Engineer: The target is the bacillithiol system redox-active protein YtxJ from Saprospirales.

Target sequence: MAIQWKPLENLDQIEQIKLRSREIPVLIYKHSNRCHICSITQFRLEDDWAFGANELEAYYLDVIAHRPVSLEVANTFQVHHESPQVLLIMDGECVYDASHLDIQFQELKEEYLAARA

Starting minibinder: GIEARLWAVFEFLTKMHKMIKKFYKMTKNPEDKERLKELIYEQDELFEELDEIMGNEDEDENEEKLEEIMERIFSNEDFREFMIMFFREIARR

Co-folded model of the target and the binder:
């Protein structure tokens, strides 16, 4: 199942994501085009992806192009900024985050299921 | 080979970084919390250096850089102090 990335490019989207996460879980994926491991991480995440569009909304945040947005995500959700990094947002809060080689679809899926239980 | 070692160091640093961040959230002492914060930032720099090796094709240069990174990780006084704080916390429980 192909992931449908929505761009996260503006500060006002962060509040929209918080509100949206009360209806459907939101994933924020932080990516740097200057980072070799980020390319590998994105490929693995896309290759393993099995969520339907109505199960999880995925946002792609280019941390080089949108540095202020990236920093505000870290401030809003109280998660140290890293790249690559995923943040799982539910009910306006980050319930799970992973960075670098810890980013694995199977673990994301397990945490998604655990948080909804 | 150099590639296998690079991935092993990357994996080790990822696990260590996760432990340090978890301990940072648990720690209440302001001085300890600041030391952990500094260690987290130092490790962010190490991830960038490891990533640079991954994109570089000069094996001799990569070997030298990887050895320097490993030495910095294991000789880092802040890392040693983290391990002491961590083991003291475990022993207390």
């Amino acid at each position: 199942m192909a992931i449908q990335w929505k761009p996260l490019e503006n500060l006002d989207q962060i509040e929209q994501i918080k509100l949206r996460s009360r209806e459907i879980p939101v994933l924020i994926y932080k990516h740097s085009n200057r980072c070799h491991i980020c390319s590998i991480t994105q490929f693995r995440l896309e290759d393993d992806w099995a969520f339907g569009a109505n199960e999880l909304e995925a946002y792609y945040l280019d941390v080089i192009a949108h540095r202020p947005v990236s920093l505000e995500v870290a401030n809003t959700f109280q998660v140290h900024h890293e790249s690559p990094q995923v943040l799982l947002i539910m009910d306006g809060e980050c319930v799970y985050d992973a960075s670098h080689l810890d980013i694995q679809f199977q673990e994301l899926k397990e945490e998604y299921l655990a948080a909804r239980a | 080979g150099i590639e296998a070692r690079l991935w092993a160091v990357f994996e080790f640093l990822t696990k260590m970084h996760k432990m340090i961040k978890k301990f940072y959230k648990m720690t209440k002492n302001p001085e300890d919390k600041e030391r952990l914060k500094e260690l987290i930032y130092e490790q962010d720099e190490l991830f960038e250096e490891l990533d640079e090796i991954m994109g570089n094709e000069d094996e001799d240069e990569n070997e030298e850089k990887l050895e320097e990174i490993m030495e910095r990780i294991f000789s880092n006084e802040d890392f040693r102090e983290f391990m002491i704080m961590f083991f003291r916390e475990i022993a207390r429980r």

All structures and binding outcomes here are computed, not measured.

Is predicted binding worse or better with K18P/Y41V?

Analyst: Far worse, and the model cannot place this mutant reliably. In the starting design, binder K18 forms salt bridges with target D102 and E107, while Y41 rests against target H80. Proline removes the charge and probably distorts helix 1, though valine may contribute to the loss.

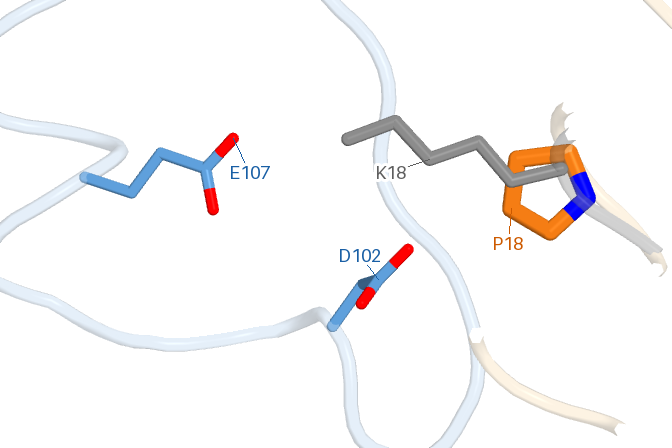
K18P overlaid on the starting pose near target D102 and E107, with the old side chain gray, the new one orange and target residues blue. These views use one predicted model apiece and draw its polar contacts as dashes; only those that persist from model to model count as bonds in the text.

Engineer: Would F47Q/D51S be a predicted gain or loss?

Analyst: A large loss, with no dependable binding geometry. On binder helix 2, F47 lies against target H100, and D51 hydrogen-bonds to the target's H36 side chain and the backbone of H36 and I37. Glutamine lacks the ring and serine is shorter and uncharged, so either could be responsible.

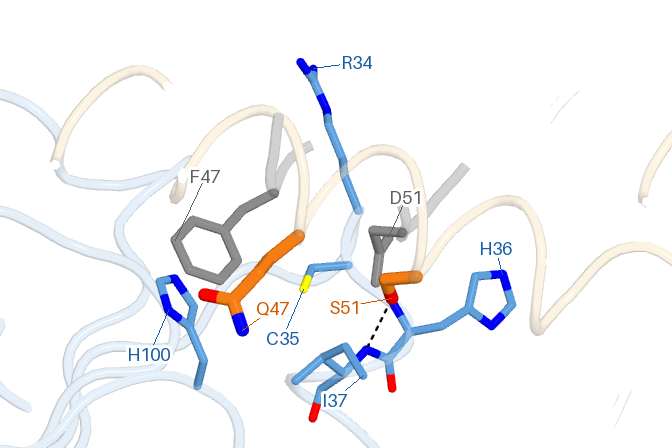
F47Q and D51S with target R34, C35, H36, I37 and H100.

Engineer: How does modelled binding shift, if at all, with K18R/S75G?

Analyst: It shifts upward, making this the best design so far. R18 gives up the salt bridge to target E107 but keeps the one to D102 and now packs against that residue too. Arginine's broad, flat tip may suit this aspartate. Position 75, in helix 3, has no lasting target contact either way, but its effect isn't separated from that of K18R.

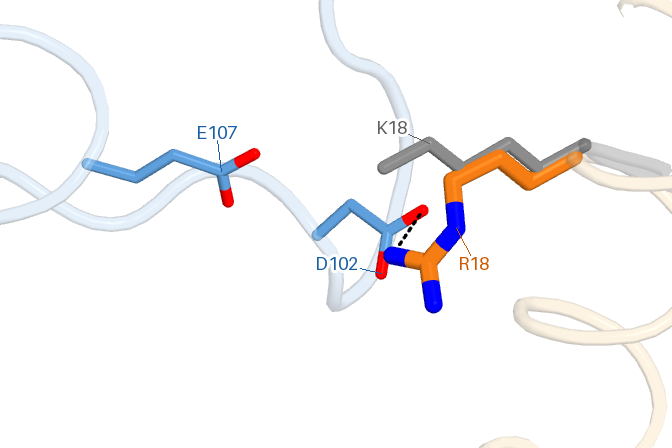
K18R with target D102 and E107.

Engineer: Is binding expected to be worse or better with F10Y?

Analyst: Better, so it is carried forward. The ring on helix 1 keeps its contacts with target I37 and L101 and adds H100, which binder T14 now touches as well. Tyrosine seems to preserve the hydrophobic fit while offering a polar tip to the histidine.

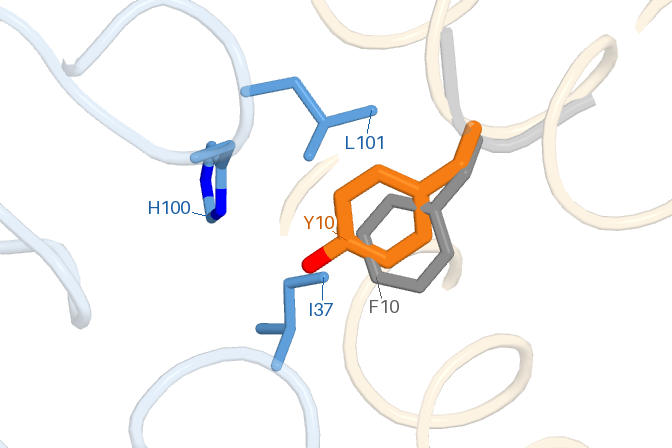
F10Y with target I37, H100 and L101.

Engineer: Would K21R/Y41S be a gain or a loss?

Analyst: A predicted loss. R21 retains the packing and salt bridge with target E82 and adds a bridge to D97, while S41 loses the tyrosine's contact with target H80. The extra charge pair doesn't deliver an improvement here, and I can't tell which mutation does the harm.

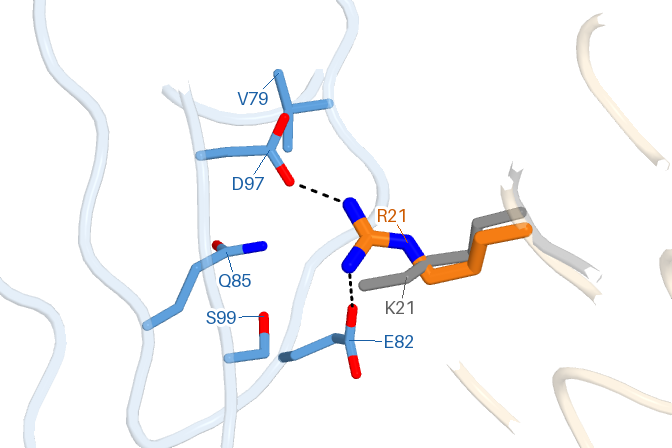
K21R with target V79, E82, Q85, D97 and S99.

Engineer: How does binding shift with I40V/D44E?

Analyst: Sharply downward in the prediction, leaving the binder's placement uncertain. Binder I40 and D44 both sit against target H80, and D44 hydrogen-bonds to it despite lying near the like-charged target E82. Shortening one side chain and lengthening the other may spoil a close fit around the histidine.

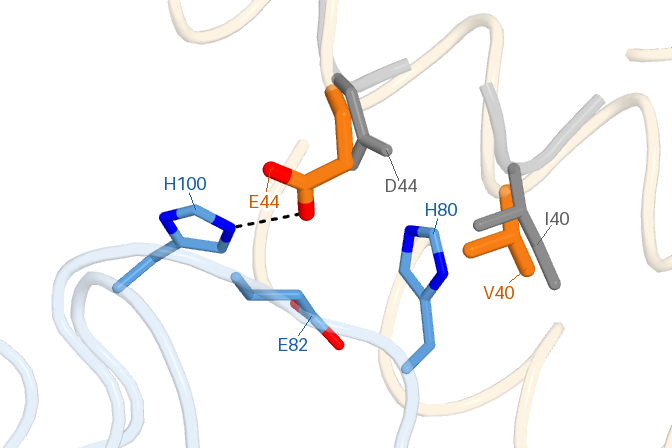
I40V and D44E with target H80, E82 and H100.

Engineer: Is binding worse or better with Y41H/F47I?

Analyst: Far worse, by the model, which finds no convincing pose. The mutations replace the rings that meet target H80 and H100, respectively. Both mutants that alter F47 have now fared badly, but each carries another change.

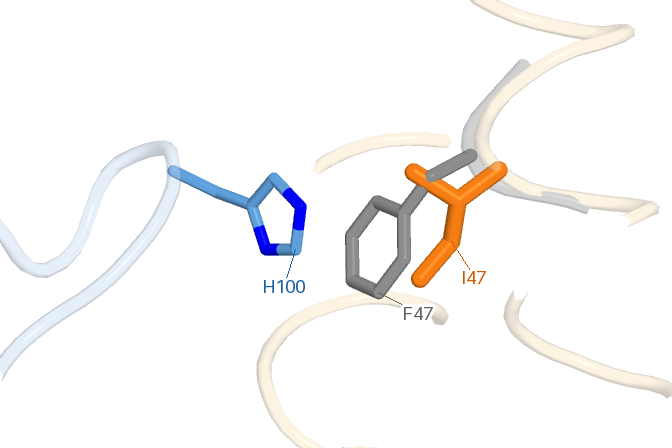
F47I with target H100.

Engineer: Would F47V alone be a gain or a loss?

Analyst: A large predicted loss, again without a reliable pose. This isolates position 47. Valine, like isoleucine, is hydrophobic, so I infer that the phenylalanine's reach and flat face matter, whether against target H100 or in supporting the binder's own fold.

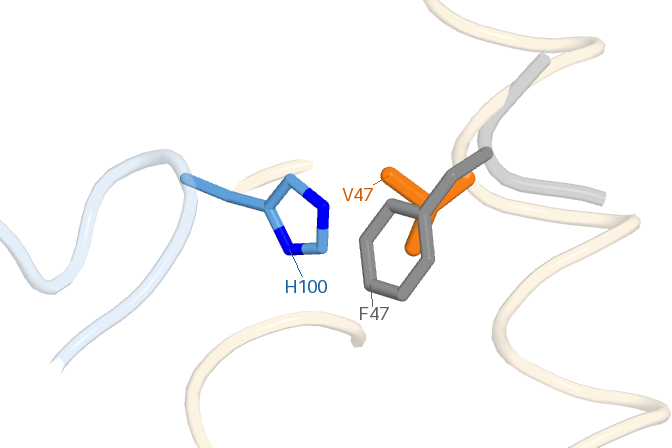
F47V with target H100.

Engineer: What shift in binding, if any, comes with Y10R/R18Y?

Analyst: A steep computed drop, with no trustworthy arrangement of the complex. Y10R puts a charge where the ring meets target I37, H100 and L101, while R18Y removes the charge paired with target D102. Each looks like a chemical mismatch, though their costs can't be separated.

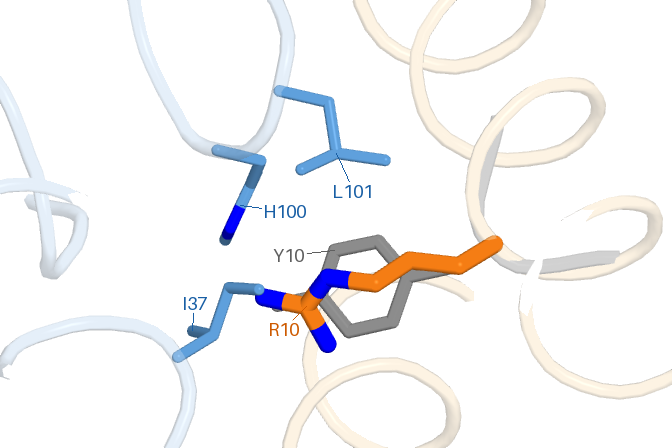
Y10R overlaid on the earlier design's pose, with target I37, H100 and L101.

Engineer: Is binding worse or better with Y41D?

Analyst: Better in the prediction, and it becomes the best design so far. Y41 leans on target H80, whereas D41 only grazes it, so the contacts don't explain the gain. It does show that the ring is dispensable, which shifts suspicion toward K18P, K21R and F47I in the earlier pairs, although those had different residues at 41.

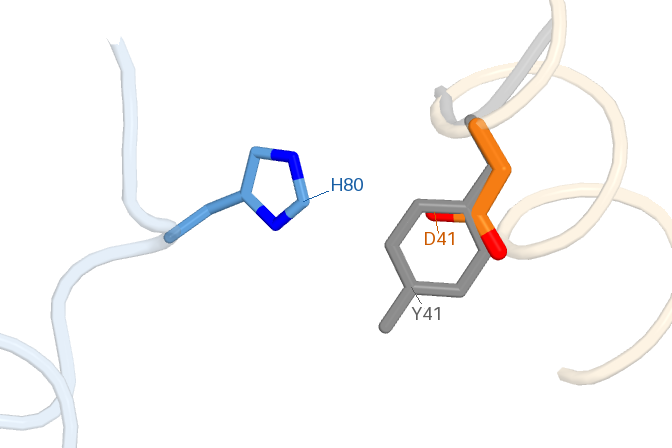
Y41D with target H80.

Engineer: Would K25R/E34A/K37Q be a gain or a loss?

Analyst: Neither; predicted binding is about the same, so they aren't kept. R25 loses the lysine's faint touch on target Q78, binder position 34 makes no stable contact before or after, and Q37 just brushes target H80. Little changes at the interface.

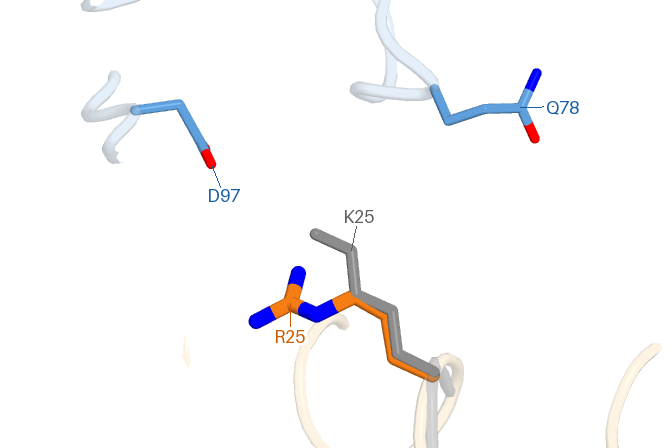
K25R with target Q78 and D97.

Engineer: How does binding shift with K25R/D32R?

Analyst: It is predicted to shift downward. R25 again loses the light contact with target Q78, and position 32 on helix 2 engages the target in neither form, so the contacts offer little explanation. Reversing the charge at 32 might disturb the binder itself.

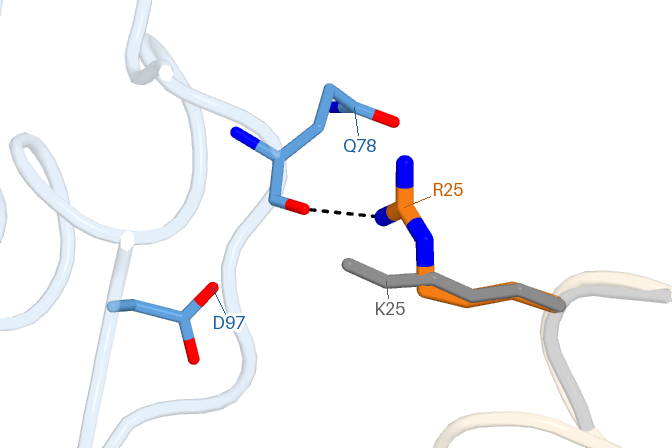
K25R with target Q78 and D97.

Engineer: Is binding worse or better with K37Q/I40R/E89D?

Analyst: Far worse, as modelled. Binder R40 still lies against target H80, Q37 skims it, and position 89 has no steady contact. Nearby, binder K21 loses its contacts with target H80 and E82 and pairs with D97 instead, while binder H17 gains packing on E82. I suspect the long, charged R40 rearranges this patch, since K37Q was part of a neutral mutant, but it isn't isolated.

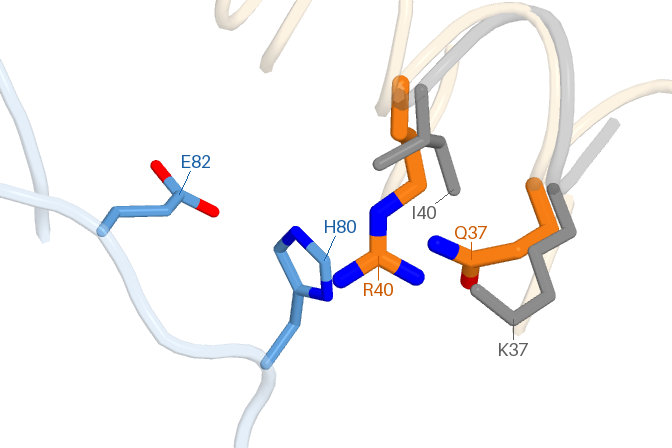
K37Q and I40R with target H80 and E82.

Engineer: Would E3K/W7M/F82A be a gain or a loss?

Analyst: A predicted gain, and all three are carried forward. On helix 1, M7 keeps the tryptophan's contacts with target I37 and L101 but drops target I40, and binder D44 stops packing on target H80. Binder positions 3 and 82 have no persistent target contacts. Flexible methionine may settle more easily on this hydrophobic patch, but the contacts alone don't account for the gain, and no one mutation can be credited.

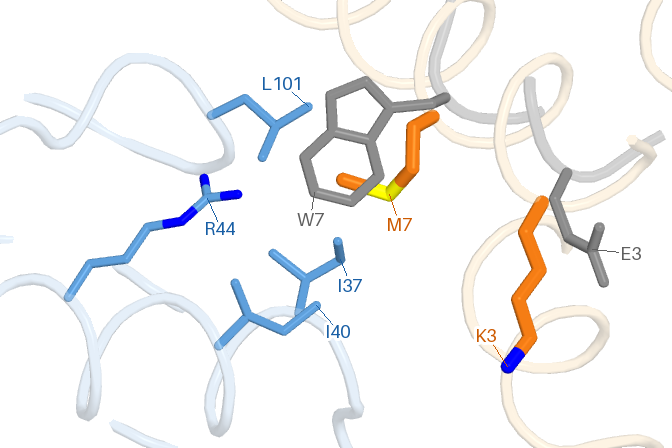
E3K and W7M with target I37, I40, R44 and L101.

Engineer: Does binding shift with K25R by itself?

Analyst: It doesn't shift appreciably in the prediction, so the lysine stays. K25 is at the fringe of target Q78 and D97, and arginine holds on to neither. That makes D32R the likelier cause of the earlier loss with K25R/D32R.

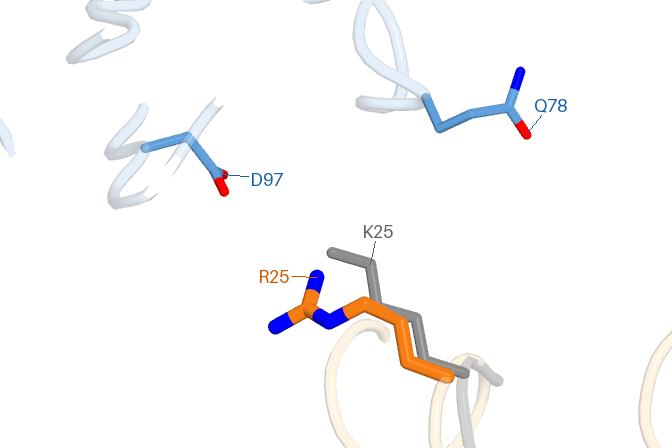
K25R with target Q78 and D97.

Engineer: Is binding worse or better with K25R/M54I?

Analyst: Better, the model predicts, and both are kept. M54 on helix 2 touches target H36 and I37, whereas I54 rests on I37 alone, and R25 now forms a salt bridge with target D97. Since K25R alone was neutral, M54I makes the difference, by itself or together with the arginine. The stiffer isoleucine may seat the binder so that the bridge can form.

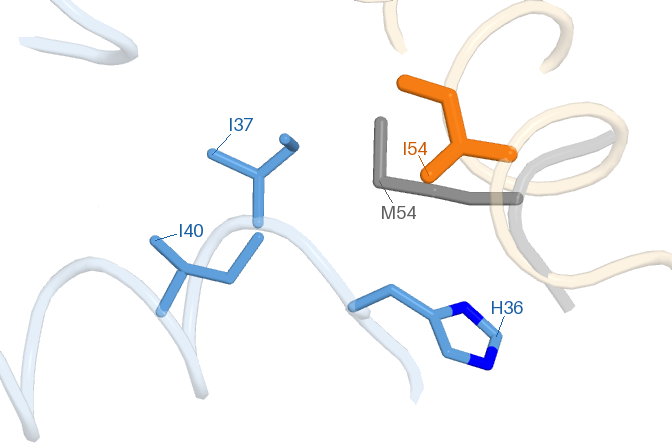
M54I with target H36, I37 and I40.

Engineer: Which design is best overall?

Analyst: That last mutant, which combines E3K/W7M/F10Y/K18R/K25R/Y41D/M54I/S75G/F82A. It is predicted to bind far better than the starting design, and the model is confident in its interface.

Final sequence: GIKARLMAVYEFLTKMHRMIKKFYRMTKNPEDKERLKELIDEQDELFEELDEIIGNEDEDENEEKLEEIMERIFGNEDFREAMIMFFREIARR

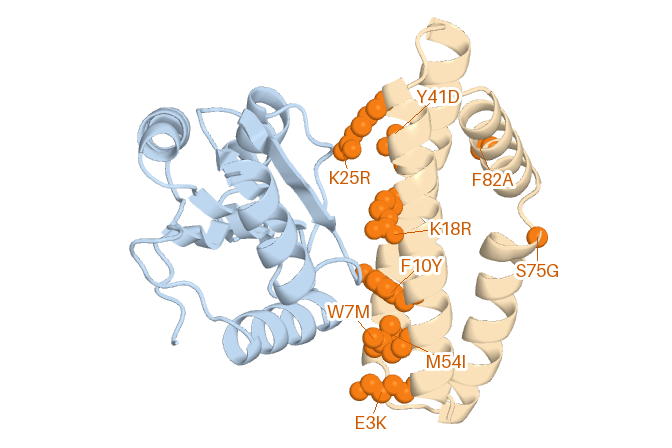
The whole final complex, with the target pale blue, the binder pale orange and side chains that differ from the start as orange spheres.

Engineer: What does this target want from a binder?

Analyst: The predictions favor two helices carrying a hydrophobic patch with polar partners around it. Binder M7, Y10 and I54 cover target I37, with M7, Y10 and T14 on L101. Target H100 is met by aromatic rings: F47, which has the clearest evidence of being needed, and Y10, which also hydrogen-bonds to it in the final design.

Along helix 1, they favor positive side chains facing the target's acids: K15 and R18 at D102, K21 at E82 and R25 at D97, with H17 also hydrogen-bonding to E82. On helix 2, they favor keeping I40 and D44 against target H80, and D51 bonded to target H36 and the adjacent backbone.

They disfavor small aliphatic residues at 47. Judging from combined mutations, also avoid proline or tyrosine at 18, arginine at 10, 32 or 40, and resizing the side chains at 40, 44 and 51. More contact is not automatically favored: the best design does without the large rings at 7 and 41, and the mutant with an added salt bridge at 21 is predicted to bind worse.